# Mutating a minibinder against peptide-methionine (S)-S-oxide reductase

The target is peptide-methionine (S)-S-oxide reductase.

Target sequence: MTLEAGVKIGLGGGCHWCTEAVFQAIAGISKVEQGFIRSDPPENAWSEAVVVTFDPVALPLEVLLEIHLRTHSSTSHHKMRGKYRSAVYVYDAGTGVKVGRLMRALQQRFDEPLVTRVMTLAEFKASDEQFRNYYAKGPERPFCKTYIDPKLALLRKQFAAALKPERLEAAE

Starting binder sequence: QRRFSRREIREMKRALRRVLRQLEDEFTEDAMLIKMIAPQMLDLLEMMEENPDNEQLRDMLDAKLRELMELYREMV

All structures here are models, and every effect on binding is a computed estimate that has not been tested by experiment.

## Round 1: Glu29Asp

What happens when an acidic side chain in the binder's second helix is shortened?

Glu29Asp is predicted to stabilize the complex. Glu29 lies against the target's His78, whereas Asp29, with the same charge and less reach, makes no lasting contact. Elsewhere, the binder's Glu67 settles against target Tyr84, and its Asn51 loses a hydrogen bond to target Gln130. These shifts do not clearly explain the gain. The mutation is carried forward.

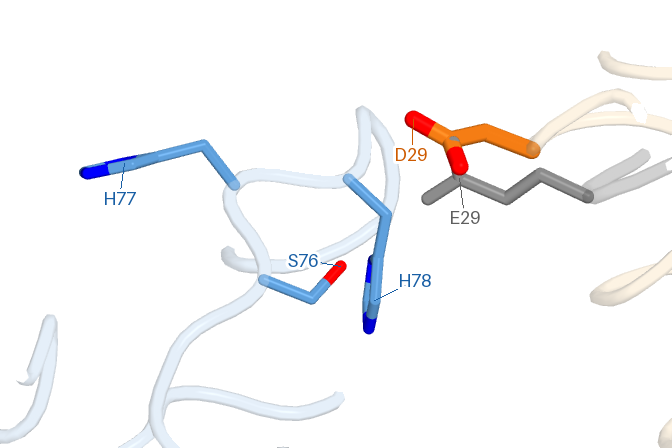
Glu29Asp near target Ser76, His77 and His78, with the old side chain in gray, the new one in orange and the target's residues in blue. Each close-up shows one of several predicted models, with close polar atoms joined by dashes; the text goes by what most predictions agree on, which may be fewer bonds.

## Round 2: Leu33Phe and Gln56Lys

How does the binder fare with an aromatic ring in its second helix and a positive charge in its third?

Together, Leu33Phe and Gln56Lys are predicted to make the complex more stable. Leu33 touches the target's His78 and Met80, and the broader Phe33 keeps both while also reaching Tyr84. Gln56 rests against target Asp128 and Phe131; Lys56 gives up Phe131 but forms a salt bridge with Asp128. Either the added ring contact or the charge pairing could help, and neither is tested alone. Both mutations are kept.

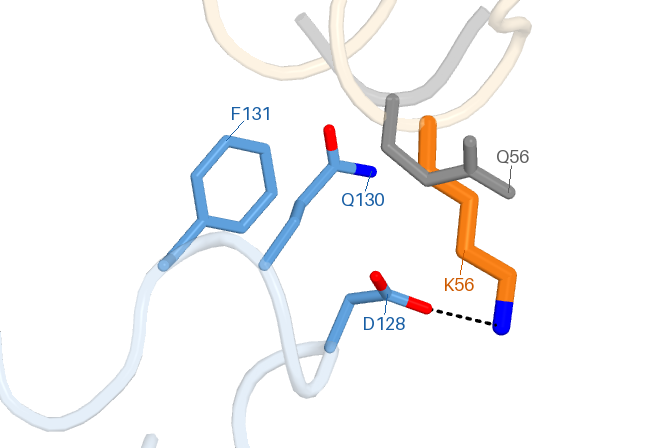
Gln56Lys with target Asp128, Gln130 and Phe131.

## Round 3: Pro39Val

What comes of replacing the proline within the second helix?

Pro39Val is predicted to stabilize the complex greatly. In the best design so far, Pro39 has no consistent contact with the target, but Val39 nestles against its Pro142, Phe143 and Tyr147. A branched, nonpolar side chain plausibly suits this cluster of rings, and removing proline restores a backbone NH that can support the helix.

Further along the interface, the binder's Asp29 now touches target Ser76 and hydrogen-bonds to the backbone of His77, while its Asp30 bonds to the backbone of target Lys79. A hydrogen bond from the binder's Lys35 backbone to target Tyr147 is lost. Val39 joins the best design so far.

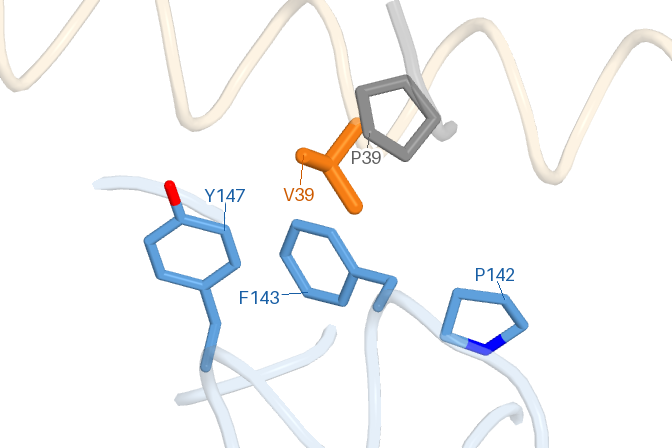
Pro39Val with target Pro142, Phe143 and Tyr147.

## Round 4: Ile37Leu

Does it matter where the side chain branches at binder position 37?

Ile37Leu leaves the predicted stability of the complex essentially unchanged. Both residues only graze the target's Tyr84 from the second helix, so exchanging these equally sized nonpolar groups probably alters little. Ile37 stays.

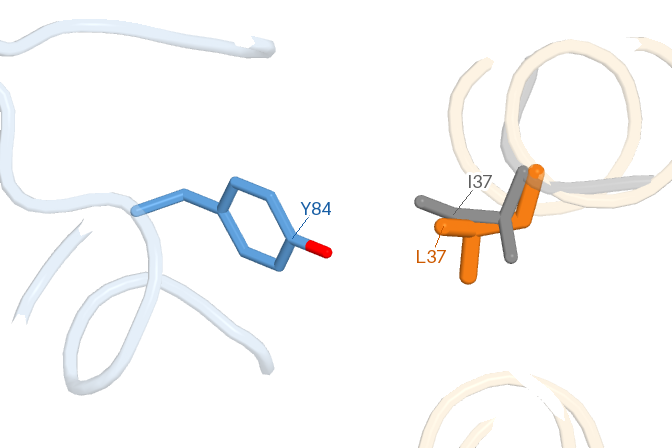
Ile37Leu beside target Tyr84.

## Round 5: Met36Asn and Met60Leu

What if the binder trades a methionine in each of its contacting helices?

With Met36Asn and Met60Leu, the complex is predicted to be about as stable as before. Met36 touches the target's Cys15, Phe143 and Tyr147, and its backbone hydrogen-bonds to Tyr147. The shorter, polar Asn36 loses Cys15 but keeps the rest. In the third helix, Leu60 meets target Phe131 just as Met60 does. Preserving most of the contacts may be why the pair is tolerated. Neither mutation is adopted.

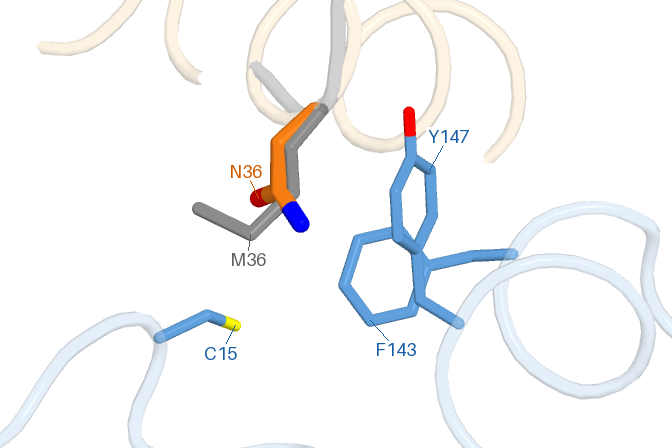
Met36Asn with target Cys15, Phe143 and Tyr147.

## Round 6: Asp29Asn and Leu44Ala

How does the second helix respond to losing a charge and some nonpolar bulk?

The models predict no real change in stability for Asp29Asn with Leu44Ala. Asn29 keeps the hydrogen bond that Asp29 makes to the backbone of target His77, though it no longer leans on Ser76 and His78. Ala44 is too short to reach target Trp17 and Phe131 as Leu44 does, and the binder's Met47 also leaves Phe131. The binder's Met60 gains contact with Trp17, which may partly compensate. The best design so far stands.

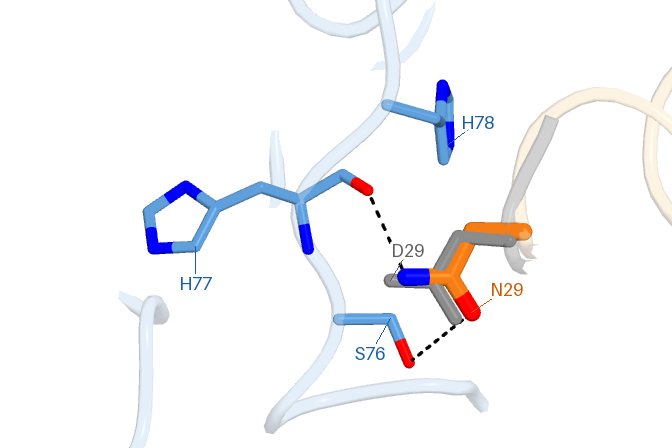
Asp29Asn with target Ser76, His77 and His78.

## Round 7: Asp43Tyr and Lys64Ile

What follows when two charged binder residues become an aromatic and an aliphatic one?

Asp43Tyr and Lys64Ile are together predicted to destabilize the complex severely. Asp43, in the second helix, hydrogen-bonds to the target's Tyr134 and to the backbone of Phe143. Tyr43 loses these bonds, instead lying against Trp17, Tyr134 and Arg141 and bonding to Arg141. In the third helix, Lys64 forms a salt bridge with target Glu48 and a hydrogen bond with Tyr84, while Ile64 can do neither and just brushes Lys83.

The binder's Asp29 and Asp30 also lose interactions with the target loop spanning His77 to Lys79. The lost polar pairings are a likely cause, but this round cannot divide the blame between the mutations. Both are discarded.

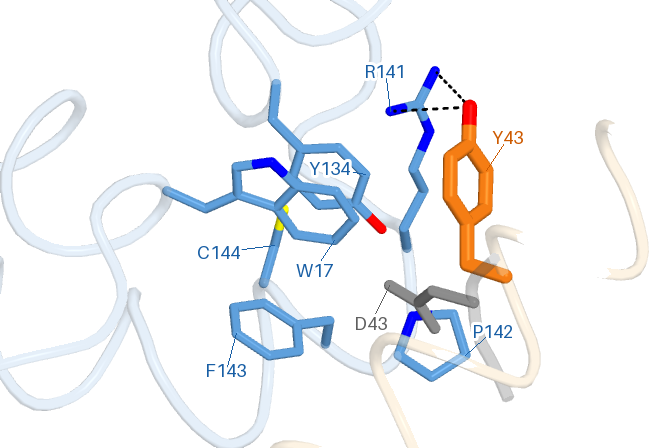
Asp43Tyr among target Trp17, Tyr134, Arg141, Pro142, Phe143 and Cys144.

## Round 8: Leu23Tyr

What does a tyrosine do in the binder's first helix?

Leu23Tyr is predicted neither to stabilize nor to destabilize the complex appreciably. Neither side chain engages the target, which probably accounts for the result. Elsewhere, the binder's Met47 slips off target Phe131, and its Glu67 comes near the similarly charged target Glu48, with no evident net cost. Leu23 is retained.

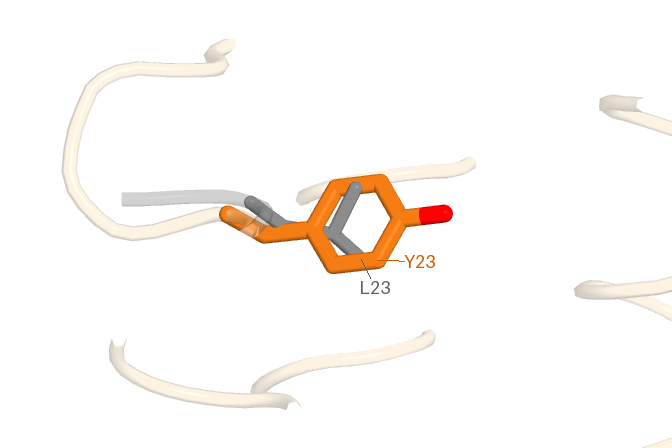
Leu23Tyr, with no target residue close enough to be drawn.

## Round 9: Met36Val and Glu67Phe

How do a branched residue at binder position 36 and a ring at position 67 work together?

A large destabilization of the complex is predicted for Met36Val with Glu67Phe. Val36 still touches the target's Phe143 and Tyr147, but loses Cys15 and the backbone hydrogen bond to Tyr147 that both Met36 and Asn36 make. In the third helix, Glu67 contacts target Met80, Lys83 and Tyr84 and hydrogen-bonds to Tyr84; Phe67 keeps only Met80 and Lys83.

Valine's branching close to the backbone may disturb the local fit, or an uncharged ring may be a poor neighbor for Lys83. The paired test cannot tell which, and neither mutation is kept.

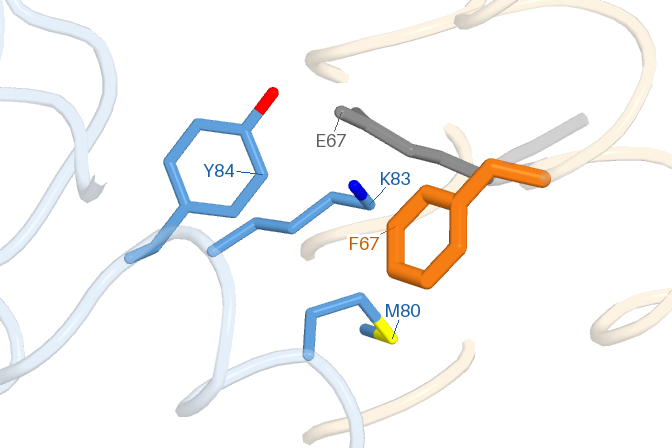
Glu67Phe with target Met80, Lys83 and Tyr84.

## Round 10: Asp43Trp

What is the effect of tryptophan alone at binder position 43?

Asp43Trp is predicted to destabilize the complex sharply. Trp43 spreads across the target's Trp17, Phe131, Tyr134 and Arg141, but forfeits the hydrogen bonds of Asp43. The binder's Asp29 and Asp30 lose their bonds to the target backbone, and new interactions, including a salt bridge from binder Glu70 to target Lys83, do not make up the difference.

This mutation isolates position 43 and agrees with the Tyr43 result. The site seems to prefer a small hydrogen-bond acceptor, perhaps because a bulky ring shifts how the whole helix sits. Asp43 remains.

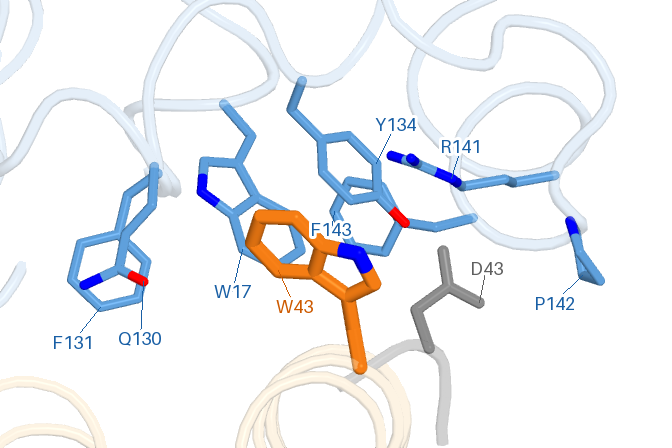
Asp43Trp among target Trp17, Gln130, Phe131, Tyr134, Arg141, Pro142 and Phe143.

## Round 11: Met47Gln and Glu67Asp

What happens with an amide at binder position 47 and a shorter acid at position 67?

Predicted stability holds about level with Met47Gln and Glu67Asp. Gln47, in the second helix, gives up methionine's contact with target Phe131 and only skims Tyr134 and Arg141. Asp67 stays against target Met80 and swaps the hydrogen bond to Tyr84 for a salt bridge with Lys83, possibly an even trade. The binder's Leu44 also leaves Phe131, and its Asp43 lets go of Phe143 while keeping its bond to Tyr134. The pair is set aside.

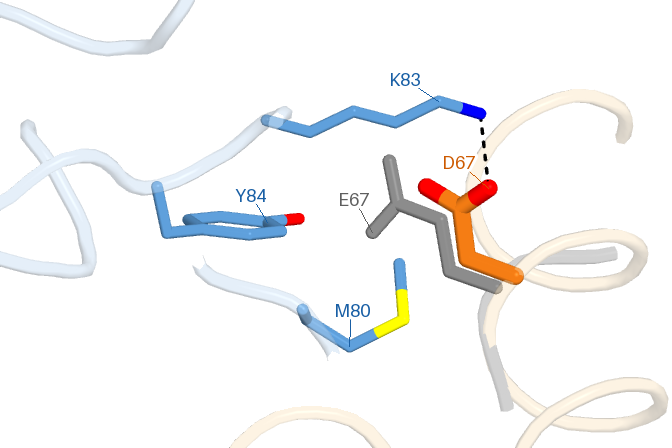
Glu67Asp with target Met80, Lys83 and Tyr84.

## Round 12: Ala15Gly

Does removing a methyl group from the first helix affect the complex?

Ala15Gly makes little difference to its predicted stability. Binder position 15 holds no contact with the target in either form. Glycine generally favors helices less than alanine does, but no penalty is apparent here. The design keeps Ala15.

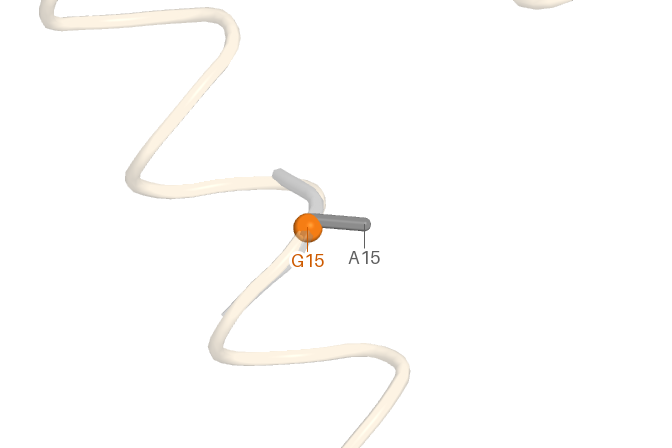
Ala15Gly, with no target residue near enough to appear.

## Round 13: Glu67Asp

What does the shorter acid at binder position 67 do by itself?

On its own, Glu67Asp is predicted to leave the complex about equally stable. Asp67 again touches target Met80 and pairs with Lys83 while losing Tyr84. The hydrogen bond from Glu67 to Tyr84 therefore looks replaceable, and its loss alone is unlikely to explain round 9. Glu67 stays in the best design so far.

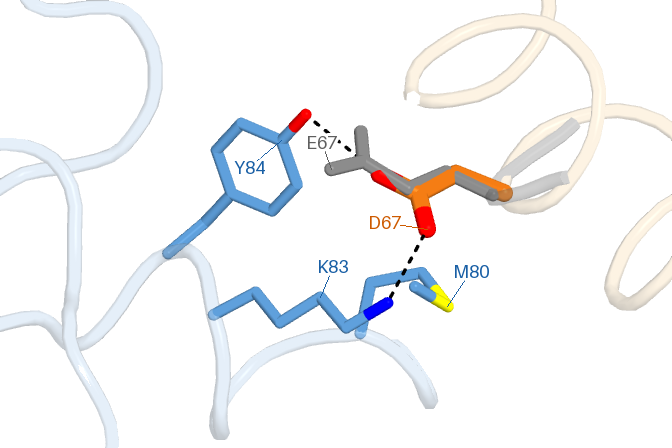
Glu67Asp as a single mutation, beside target Met80, Lys83 and Tyr84.

## Round 14: Ile37Leu and Met47Gln

How do these two second-helix mutations behave in combination?

Ile37Leu with Met47Gln has no appreciable effect on predicted stability. Leu37, like isoleucine, makes only glancing contact with target Tyr84. Gln47 again leaves target Phe131 for the fringes of Tyr134 and Arg141, while the binder's Asp43 loses Phe143 and its Leu44 loses Phe131. The repeat suggests that these shifts follow Gln47 and are tolerated. Neither mutation is carried forward.

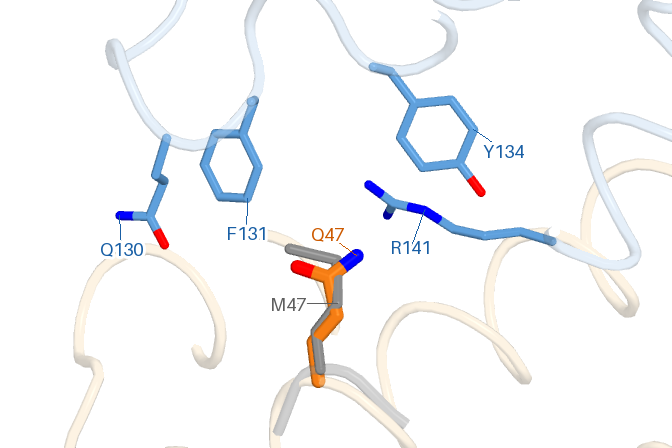
Met47Gln with target Gln130, Phe131, Tyr134 and Arg141.

## Round 15: Ile34Leu and Glu67Asp

What results when Asp67 is paired with a leucine at binder position 34?

Ile34Leu and Glu67Asp are jointly predicted to stabilize the complex. Neither isoleucine nor leucine at position 34, in the second helix, engages the target. Asp67 this time has no persistent contact either, giving up those of Glu67 with target Met80, Lys83 and Tyr84, and the binder's Leu71 loses touch with target Lys79.

The contacts do not explain the gain. Since Glu67Asp alone is neutral, Leu34 appears to contribute, perhaps through leucine's greater preference for helices, but it may need Asp67 to do so. Both mutations enter the best design so far.

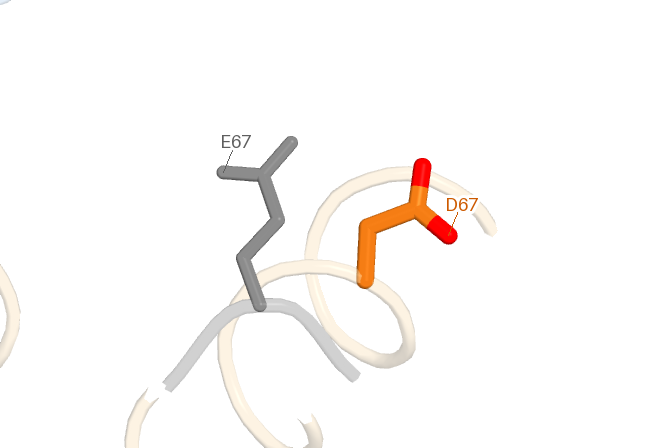
Glu67Asp, with the old binder laid onto the new pose and no target residue close enough to be drawn.

## Round 16: Val76Gln

What does a polar residue do at the binder's C-terminus?

With Val76Gln, the predicted stability of the complex stays much the same. This loop position makes no regular contact with the target as either residue. Elsewhere, binder Asp30 meets target His78, binder Asp67 meets target Tyr84, and binder Glu70 forms a salt bridge with target Lys83, all without a net benefit. Val76 is kept.

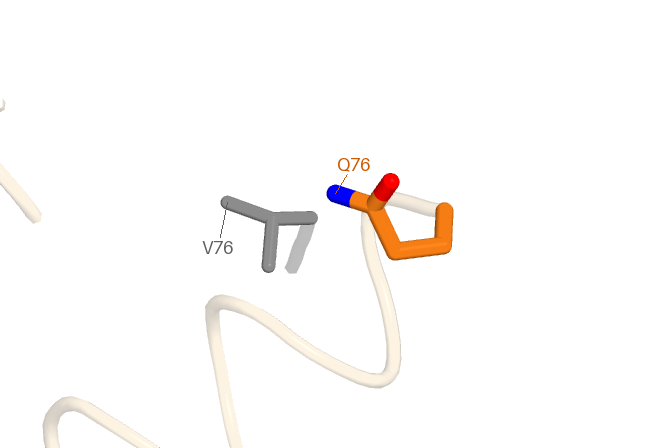
Val76Gln, with the old binder overlaid on the new pose and no target residue within drawing range.

## The final design

The best design overall comes from round 15 and carries Glu29Asp, Leu33Phe, Ile34Leu, Pro39Val, Gln56Lys and Glu67Asp. It is predicted to form a far more stable complex than the starting binder, and its interface is modeled with confidence.

Final binder sequence: QRRFSRREIREMKRALRRVLRQLEDEFTDDAMFLKMIAVQMLDLLEMMEENPDNEKLRDMLDAKLRDLMELYREMV

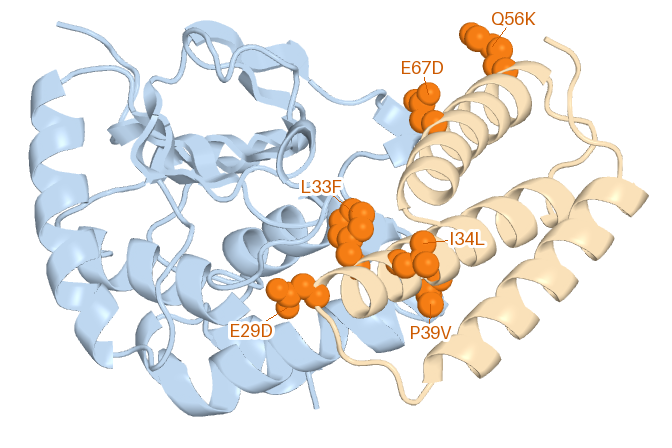
The whole final complex, with the target in pale blue, the binder in pale orange and the side chains that differ from the start as orange spheres.

## What this target wants from a binder

The predictions favor an interface carried by the binder's second and third helices. The clearest preferences are a compact nonpolar residue such as valine at position 39, against target Pro142, Phe143 and Tyr147, and a small hydrogen-bond acceptor such as aspartate at position 43, facing target Tyr134. Nearby, binder Met36 holds a backbone bond to target Tyr147, and binder Gln40 and Leu44 cover target Trp17.

Along the target loop from Ser76 to Met80, the favored design uses short polar residues at positions 29 and 30 to bond with the backbone, and Phe33, Leu71 and Met75 to cover Met80. Binder Lys64 pairs with target Glu48 and joins binder Leu61 against target Phe131. Lys56, Leu34 and Asp67 each arrive in a favorable pair, but none holds a steady target contact in the final model.

The models argue against large aromatic residues at position 43, and against combining Val36 with Phe67. Removing Lys64 warrants caution, though it is tested only alongside Tyr43. The substitutions tried at binder positions 15, 23, 37, 47 and 76 make little predicted difference.